The target was a stress-response A/B barrel domain-containing protein from Chara braunii, possibly a single domain of it, and the binder was a 122-residue nanobody.

Target sequence: MLRHVALLEMKDGTPDSAVAGILTELESLKRTLPAEVKLVNYTFGQDAGLVPSGNAHVAVVADFEDEDGYRAYQSNAEHQAIIKNFIIPHLRKLTTSQFIIKA

Starting nanobody: QVQLVETGGGLVQAGGSLRLSCAASGNDYYIVDAGWYRQAPGKQRELVAAITGVGNKVYADSVQGRFTISRDNAKNAVYLQMNSLTPEDTAVYFCNAELMSFDNSGDAKDYWGQGTQVTVSS

Co-folded model of the target and the binder:
């Protein structure tokens, strides 16, 4: 199983409604991603505010059966539209990692 | 490596129009904030127009009402429509943009194009 983690740091002055919009679009994507993505788990959220500063504003965790599923996710048109229209306009920094989870 | 590529420059008579285009090379880079700058010989580079990721626009006073900046996120491109050109608009025009990769970790980074010559004859 392949786990993909993405941490989004938004530009200063990004309104709360922009973050909420991202989460709403990801909830829609969760329901509509096709079987070729081989999605096992898909969770995301806004930072909980437990530390004073330095955390990313949004975290996304996606599990795929294999690398082919991950690549299908990366190329998925609805996912790309969310990136272009909802995320990129507000994004200051992206941090990602992908790692194998063995059974 | 990602690069910004300008097109659409050239020679035009006064009163004419040109449309400049700026695109990022490569599939994995997205334009966030962008702008057009120009530099005439012997002068400093000056801002002409800028557009933010959310579409807010600003213009230099000298081009207000004649030039229009726009963007097409689907084509990952920024444009400058230049109308009612005068010889004073003669310069090399440079695209400047913040680019973000969504396939790689990192900050948005600032890039410059190589420039495109605009020459307005009287």
């Amino acid at each position: 199983m392949l786990r993909h983690v993405a941490l989004l740091e938004m530009k200063d002055g990004t309104p709360d409604s922009a973050v909420a919009g991202i989460l709403t679009e990801l909830e829609s994507l969760k329901r509509t991603l096709p079987a070729e993505v081989k999605l096992v788990n898909y969770t995301f959220g806004q930072d909980a505010g437990l530390v004073p500063s330095g955390n990313a504003h949004v975290a996304v965790v996606a599990d795929f059966e294999d690398e082919d599923g991950y690549r299908a996710y990366q190329s998925n048109a609805e996912h790309q539209a969310i990136i272009k229209n909802f995320i990129i306009p507000h994004l200051r920094k992206l941090t990602t990692s992908q790692f194998i989870i063995k059974a | 490596q990602v690069q910004l590529v300008e097109t659409g420059g050239g020679l035009v008579q006064a009163g004419g129009s040109l449309r400049l285009s700026c695109a990022a090379s490569g599939n994995d880079y997205y334009i966030v904030d962008a702008g057009w700058y120009r530099q005439a010989p012997g002068k400093q580079r000056e801002l002409v127009a800028a557009i933010t990721g959310v579409g807010n626009k600003v213009y230099a006073d000298s081009v207000q009402g004649r030039f229009t900046i726009s963007r097409d996120n689907a084509k990952n491109a920024v444009y400058l429509q230049m109308n009612s050109l005068t010889p004073e608009d003669t310069a090399v025009y440079f695209c400047n943009a913040e680019l973000m990769s969504f396939d790689n970790s990192g900050d948005a980074k600032d890039y410059w194009g190589q420039g495109t010559q605009v020459t307005v004859s009287s």

Both chains were numbered sequentially, without an antibody numbering scheme. The site comprised a target helix bearing Q80, I83, K84, I87 and I88, a stretch running from L91 into the strand R92 to T96, and the loop residue K11. The nanobody's CDR3 lay along the strand, and its CDR1 reached the helix and K11. All structures and effects on binding were computational predictions, and none was measured. Each trial made swaps in the template, the leading nanobody at that point, and was compared with it.

## Trial 1

M100I changed a CDR3 methionine that lay against target I88, L91, R92 and K93. The variant was far superior by the score and became the template. Isoleucine touched only L91 and K93, and binder S105 lost a hydrogen bond to T96. The contacts did not explain the gain, although a stiffer, β-branched residue may have steadied the loop.

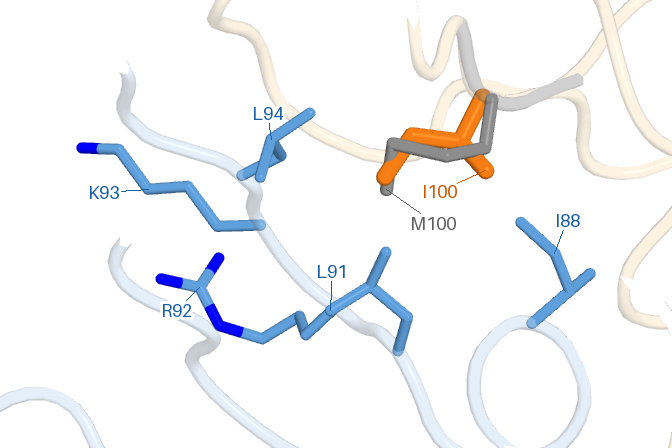
M100I beside target I88, L91, R92 and K93, with the old side chain gray, the new one orange and target residues blue. Each close-up shows one of several predicted models, with close polar atoms joined by dashes; the text counts only contacts that most of the models share.

## Trial 2

D107W replaced a CDR3 aspartate resting on target K93. The score was essentially unchanged, and the swap was not kept. Tryptophan covered both R92 and K93, but binder S105 lost contact with T95, so gain and loss may have cancelled.

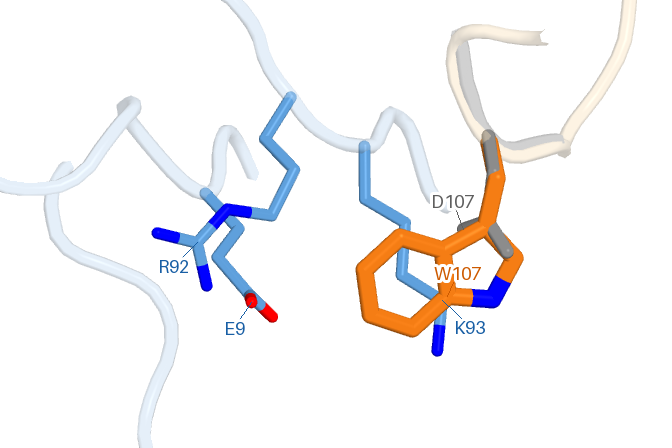
D107W with target E9, R92 and K93.

## Trial 3

Y30R and D33Y in CDR1 accompanied S101N in CDR3. Y30 had hydrogen-bonded to target Q80 and touched K84 and I88, D33 had formed a salt bridge with K11, and S101 had grazed L94. By the score, the result was far inferior. The nanobody could not be placed reliably. Losing the salt bridge and putting arginine near K84 were both plausible causes.

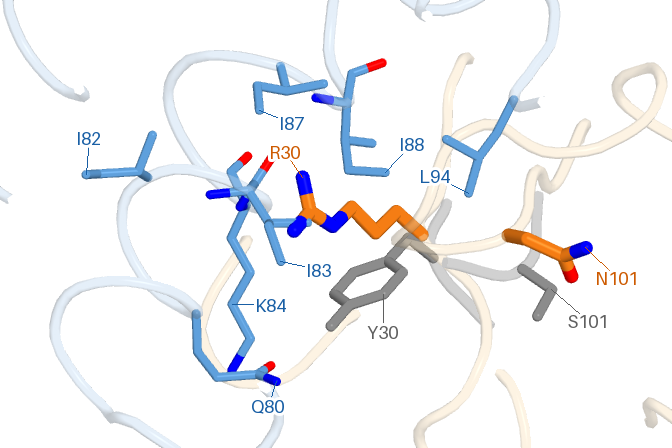
Y30R and S101N laid onto the template's pose, near target Q80, K84, I88 and L94.

## Trial 4

E98Q neutralized a CDR3 glutamate that formed a salt bridge with target K11. It scored about level with the template, which was retained. Glutamine only brushed K11, suggesting that this bridge was dispensable while binder D33 supplied another.

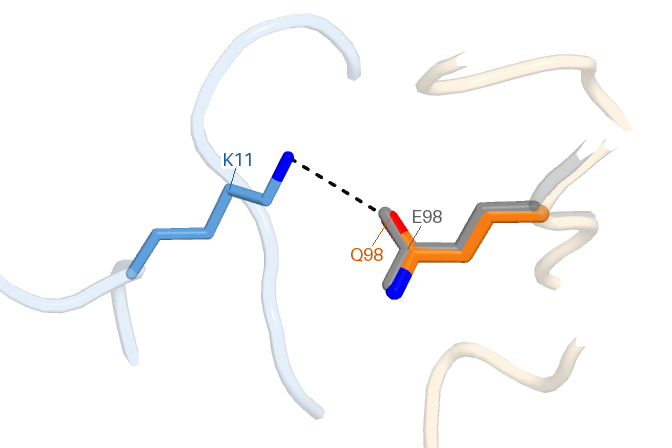
E98Q with target K11.

## Trial 5

V32S in CDR1 was combined with D103Y and D107W in CDR3. V32 had lightly touched target K11, I88, P89 and L91, D103 had lacked a consistent partner, and D107 had rested on K93. The combination proved superior by the score, and all three swaps were carried forward.

S32 hydrogen-bonded to K11 and the I88 backbone, Y103 met Q74 and hydrogen-bonded to Q80, and W107 covered R92 and K93. Binder I100 reached I88, and framework N73 gained a hydrogen bond to target N85. Since D107W alone had been neutral, the gain probably involved the new polar contacts at 32, 103 or both.

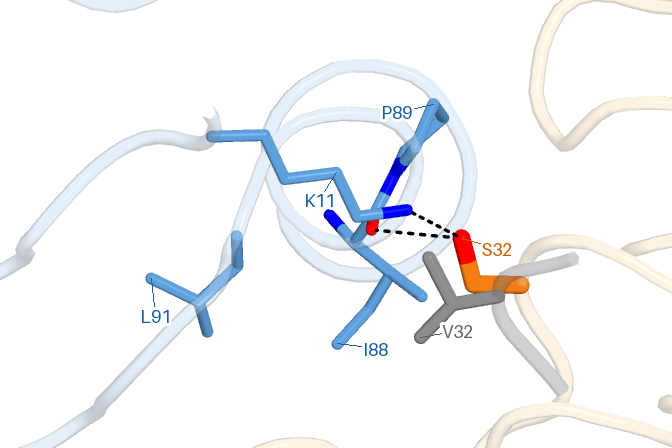
V32S among target K11, I88, P89 and L91.

## Trial 6

G53V in CDR2 came with E98D and Y103F. G53 had skimmed target P89, E98 had paired with K11, and Y103 had engaged Q74 and Q80. The score placed this variant far below the template. No dependable binding mode emerged. Phenylalanine lacked the hydroxyl to bond with Q80, and valine may have crowded P89, but the effects could not be separated.

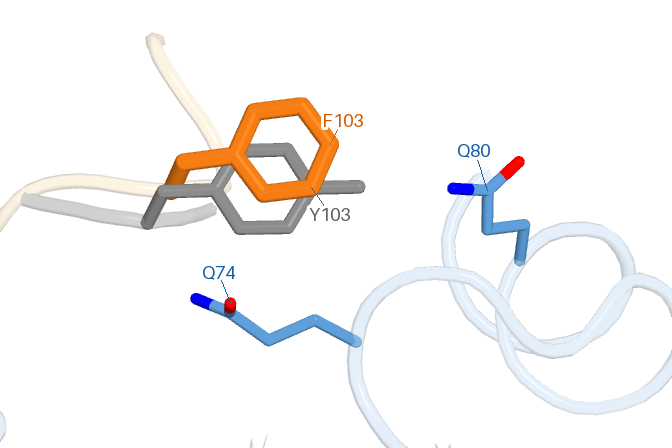
Y103F with target Q74 and Q80.

## Trial 7

The swaps were S32Q, I100D and W107Y. S32 had bonded to target K11 and I88, I100 had contacted I88, L91 and K93, and W107 had covered R92 and K93. A far inferior score followed, with the complex left uncertain. Burying a carboxylate against I88 and L91 was one likely cost, and the longer side chain at 32 another.

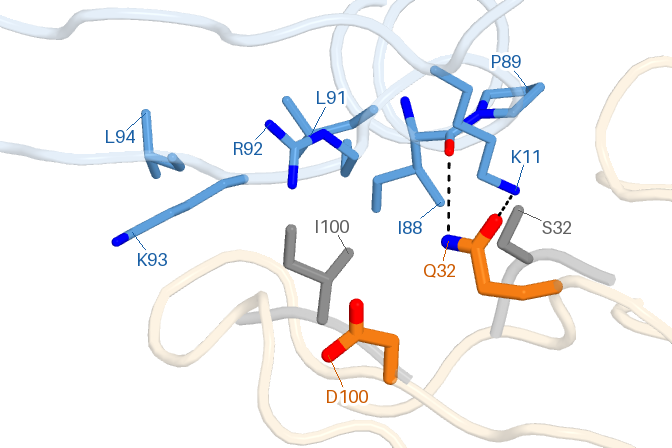
S32Q and I100D near target K11, I88, L91 and K93.

## Trial 8

S32G, S105D and G106D altered three hydrogen-bonding residues. S32 had bound target K11 and I88, S105 the T96 backbone, and G106 the L94 backbone. This design was far inferior by the score and had no well-defined placement. Glycine removed the hydroxyl at 32, while adjacent aspartates may have disturbed the pairing of CDR3 with the strand.

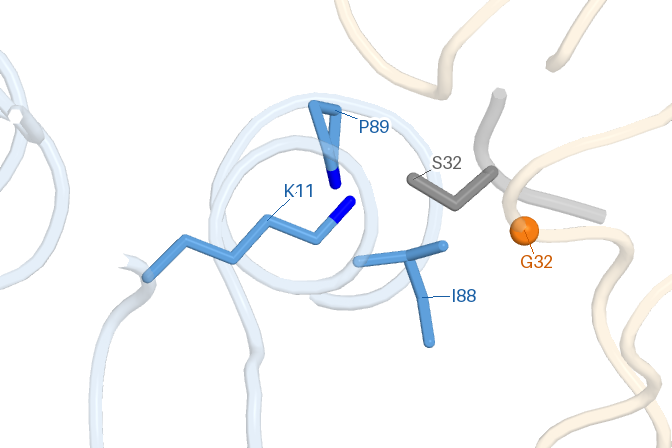
S32G with target K11, I88 and P89.

## Trial 9

Y30H, I100R and F102Y were made together. Y30 had leaned on target I83, K84 and I88, I100 on I88, L91 and K93, and F102 on L8, I83, I87, L91 and L94. The variant fell far short by the score. Its docking was unresolved, possibly because it introduced a charge and a hydroxyl into a largely hydrophobic patch.

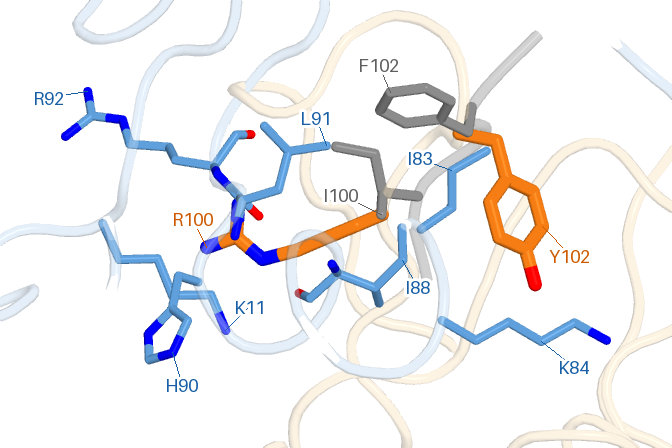
I100R and F102Y laid onto the template's pose, near target I83, I88, L91 and R92.

## Trial 10

E98D, S101Y and F102L all lay in CDR3. E98 had paired with target K11, S101 had grazed L94, and F102 had filled the pocket between helix and strand. Together they were far inferior by the score. The shorter D98 hardly reached K11, Y101 added no firm contact, and L102 touched only I83 and I88. As the bridge from 98 had seemed dispensable, an underfilled pocket was the likelier explanation.

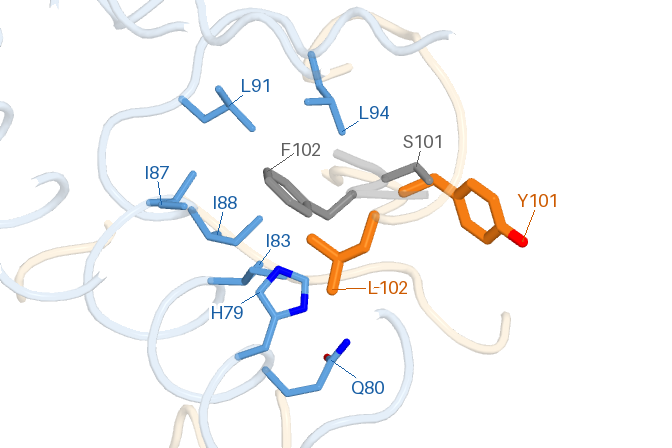
F102L and S101Y with target I83, I87, I88, L91 and L94.

## Trial 11

Y30S was joined by Y103W and N104R. Y30 had contacted target I83, K84 and I88, Y103 had met Q74 and Q80, and N104 had brushed L94 and T96. By the score this design was superior, and it became the template.

W103 gave up the Q80 hydrogen bond but nestled among target H4, Y70, Y73, Q74, H79 and I83. S30 touched only I88, R104 remained peripheral, and binder F102 lost L91 and L94. Burial of the broad indole in an aromatic pocket was the most plausible source of the gain, although no variant isolated it.

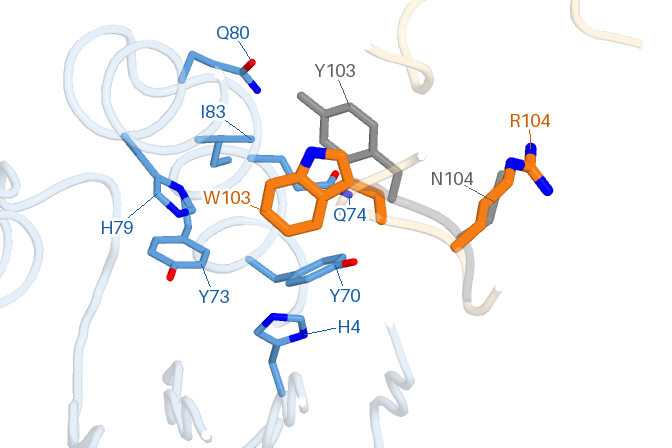
Y103W and N104R with target H4, Y70, Y73, Q74, H79 and I83.

## Trial 12

S32D, F102I and W103L replaced the serine bonded to target K11 and I88, the ring against L8, I83 and I87, and the indole in the aromatic pocket. The outcome was far inferior by the score. No trustworthy arrangement was found, perhaps because two smaller aliphatic side chains could not fill the space left by the rings.

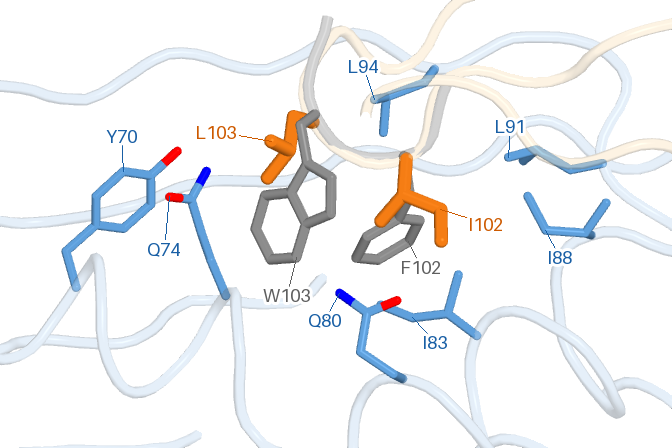
W103L and F102I laid onto the template's pose, near target Y70, Q74, I83 and L94.

## Trial 13

S32K alone replaced the serine that hydrogen-bonded to target K11 and the I88 backbone. It was far inferior to the template by the score. Lysine contacted I88 and P89 and bonded to the L91 backbone, but its charge sat close to K11, and binder E98 lost its salt bridge. Repulsion and loss of the serine's bonds probably outweighed the new contacts.

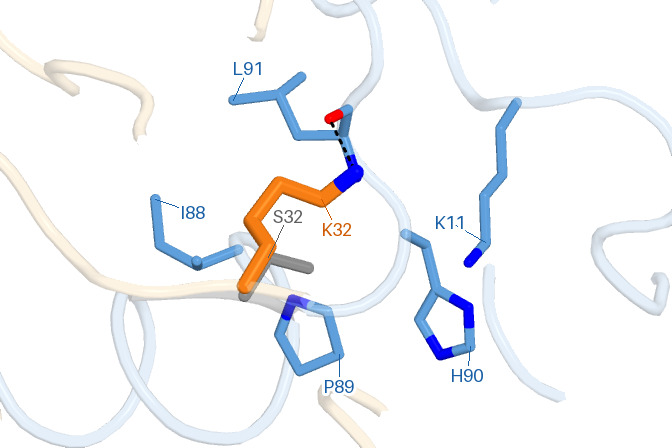
S32K with target K11, I88, P89 and L91.

## Trial 14

G53M and V54H in CDR2 were paired with W107Y. G53 had skimmed target P89, V54 had rested on it, and W107 had covered R92 and K93. The score judged the variant far inferior. M53 reached K84 and P89, H54 stayed on P89, and Y107 added a hydrogen bond to K93. However, binder S32 lost both hydrogen bonds and D33 its salt bridge, suggesting that a bulkier CDR2 had displaced CDR1.

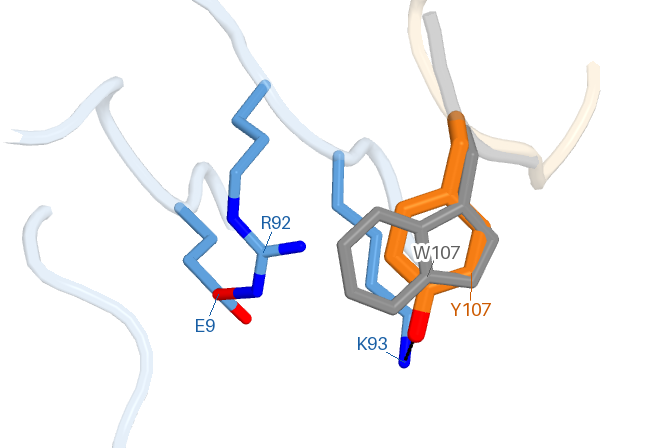
W107Y with target E9, R92 and K93.

## Trial 15

R104P, S105Y and G106A changed consecutive CDR3 residues. R104 had grazed target L94 and T96, while S105 and G106 had bonded to the backbones of T96 and L94, respectively. The design came out far inferior by the score, without a settled orientation. Proline and the loss of glycine both restrict backbone angles, which may have prevented the loop from meeting the strand.

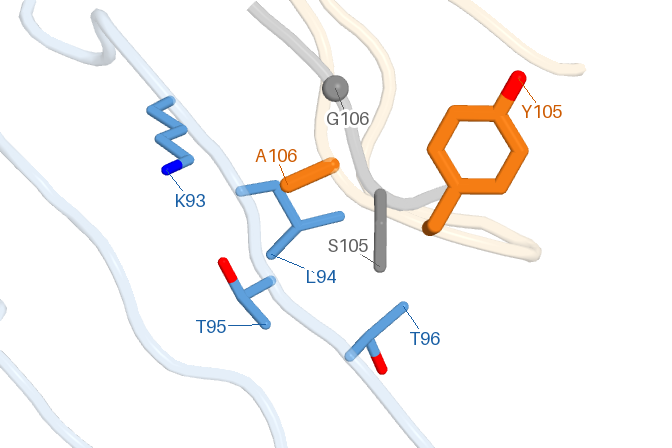
G106A and S105Y laid onto the template's pose, beside target K93 to T96.

## Trial 16

This trial combined G53A, F102Y and A108Y. G53 had skimmed target P89, F102 had contacted L8, I83 and I87, and A108 had lain against R92 with a backbone hydrogen bond. Scoring put it far beneath the template. Its position on the target was indeterminate. A buried hydroxyl at 102 or crowding at 53 or 108 could have been responsible.

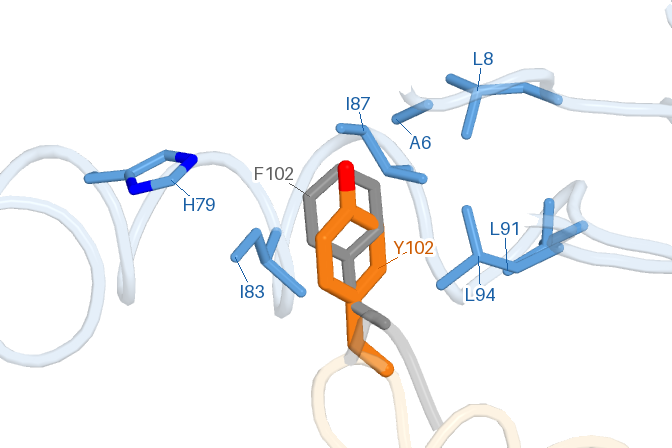
F102Y among target L8, I83, I87, L91 and L94.

## Trial 17

I100H, W103L and W107G were introduced together. I100 had touched target I88, L91 and K93, W103 had occupied the aromatic pocket, and W107 had covered R92 and K93. By the score, they left the design far inferior. H100 bonded to the L91 backbone, but L103 retained only Q74, G107 made scant contact, and binder A108 lost its hold on R92. Reduced burial at both tryptophan positions probably contributed.

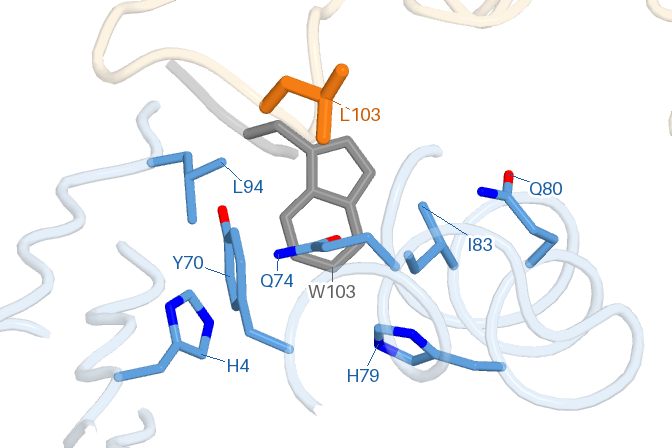
W103L with target H4, Y70, Q74, H79 and I83.

## Trial 18

I100F enlarged the residue that contacted target I88, L91 and K93. This single swap was far inferior by the score. Phenylalanine kept those partners and added L94, while binder F102 regained L91 and L94. The contacts did not account for the decline. Given the result with methionine, a compact, branched shape may have mattered more than contact area.

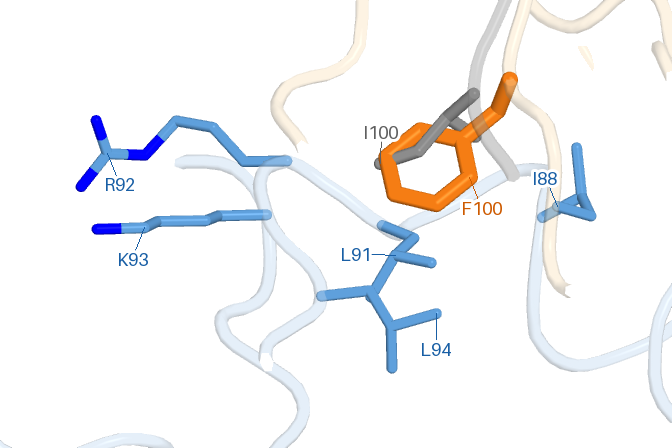
I100F with target I88, L91, K93 and L94.

## Trial 19

I31T in CDR1 accompanied G106E and W107F. I31 had brushed target I88, G106 had paired with the L94 backbone, and W107 had covered R92 and K93. The variant was far inferior by the score. T31 remained marginal, F107 shifted to L91 and R92, and E106 had no persistent partner. Binder S105 also lost its bond to T96, so replacing the glycine may have peeled CDR3 from the strand.

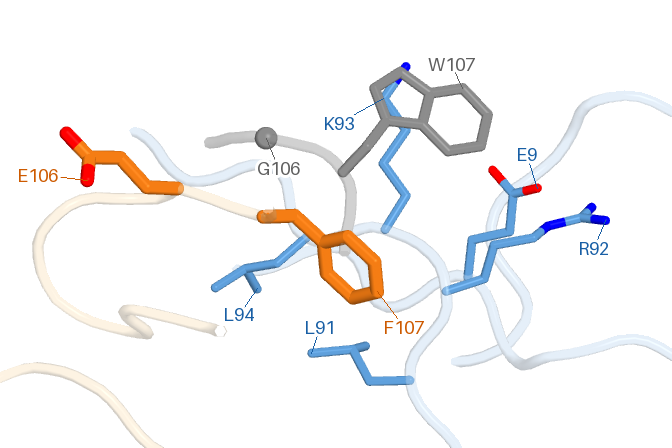
W107F and G106E with target L91, R92, K93 and L94.

## Final design and target preferences

The best design came from trial 11. It carried Y30S, V32S, M100I, D103W, N104R and D107W, had a confidently predicted interface, and was far superior to the starting nanobody by the score.

Final sequence: QVQLVETGGGLVQAGGSLRLSCAASGNDYSISDAGWYRQAPGKQRELVAAITGVGNKVYADSVQGRFTISRDNAKNAVYLQMNSLTPEDTAVYFCNAELISFWRSGWAKDYWGQGTQVTVSS

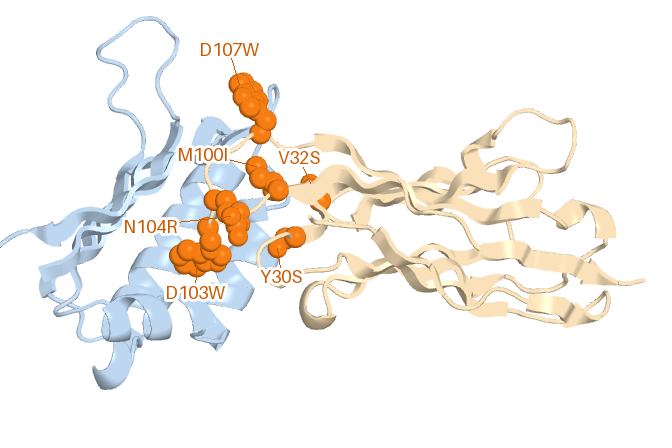
The final complex, with the target pale blue, the binder pale orange and side chains that differ from the start as orange spheres.

The predictions favored a hydrophobic CDR3 core, with isoleucine at 100 against target I88 and L91, phenylalanine at 102 against L8, I83 and I87, and tryptophan at 103 in the pocket around Y70, Y73 and H79. Beside it, binder S105, G106 and A108 hydrogen-bonded to the target strand's backbone, and W107 covered R92 and K93, although that swap was neutral alone. Target K11 was best matched by a small hydroxyl residue at 32 and a nearby acid, supplied by binder D33 and the more dispensable E98.

The clearest things to avoid, each tested singly, were lysine at 32 and phenylalanine or the original methionine at 100. On the weaker evidence of combined swaps, the predictions also disfavored polar residues at 100, aliphatic residues or tyrosine at 102, leucine at 103, and any side chain in place of glycine at 53 or 106.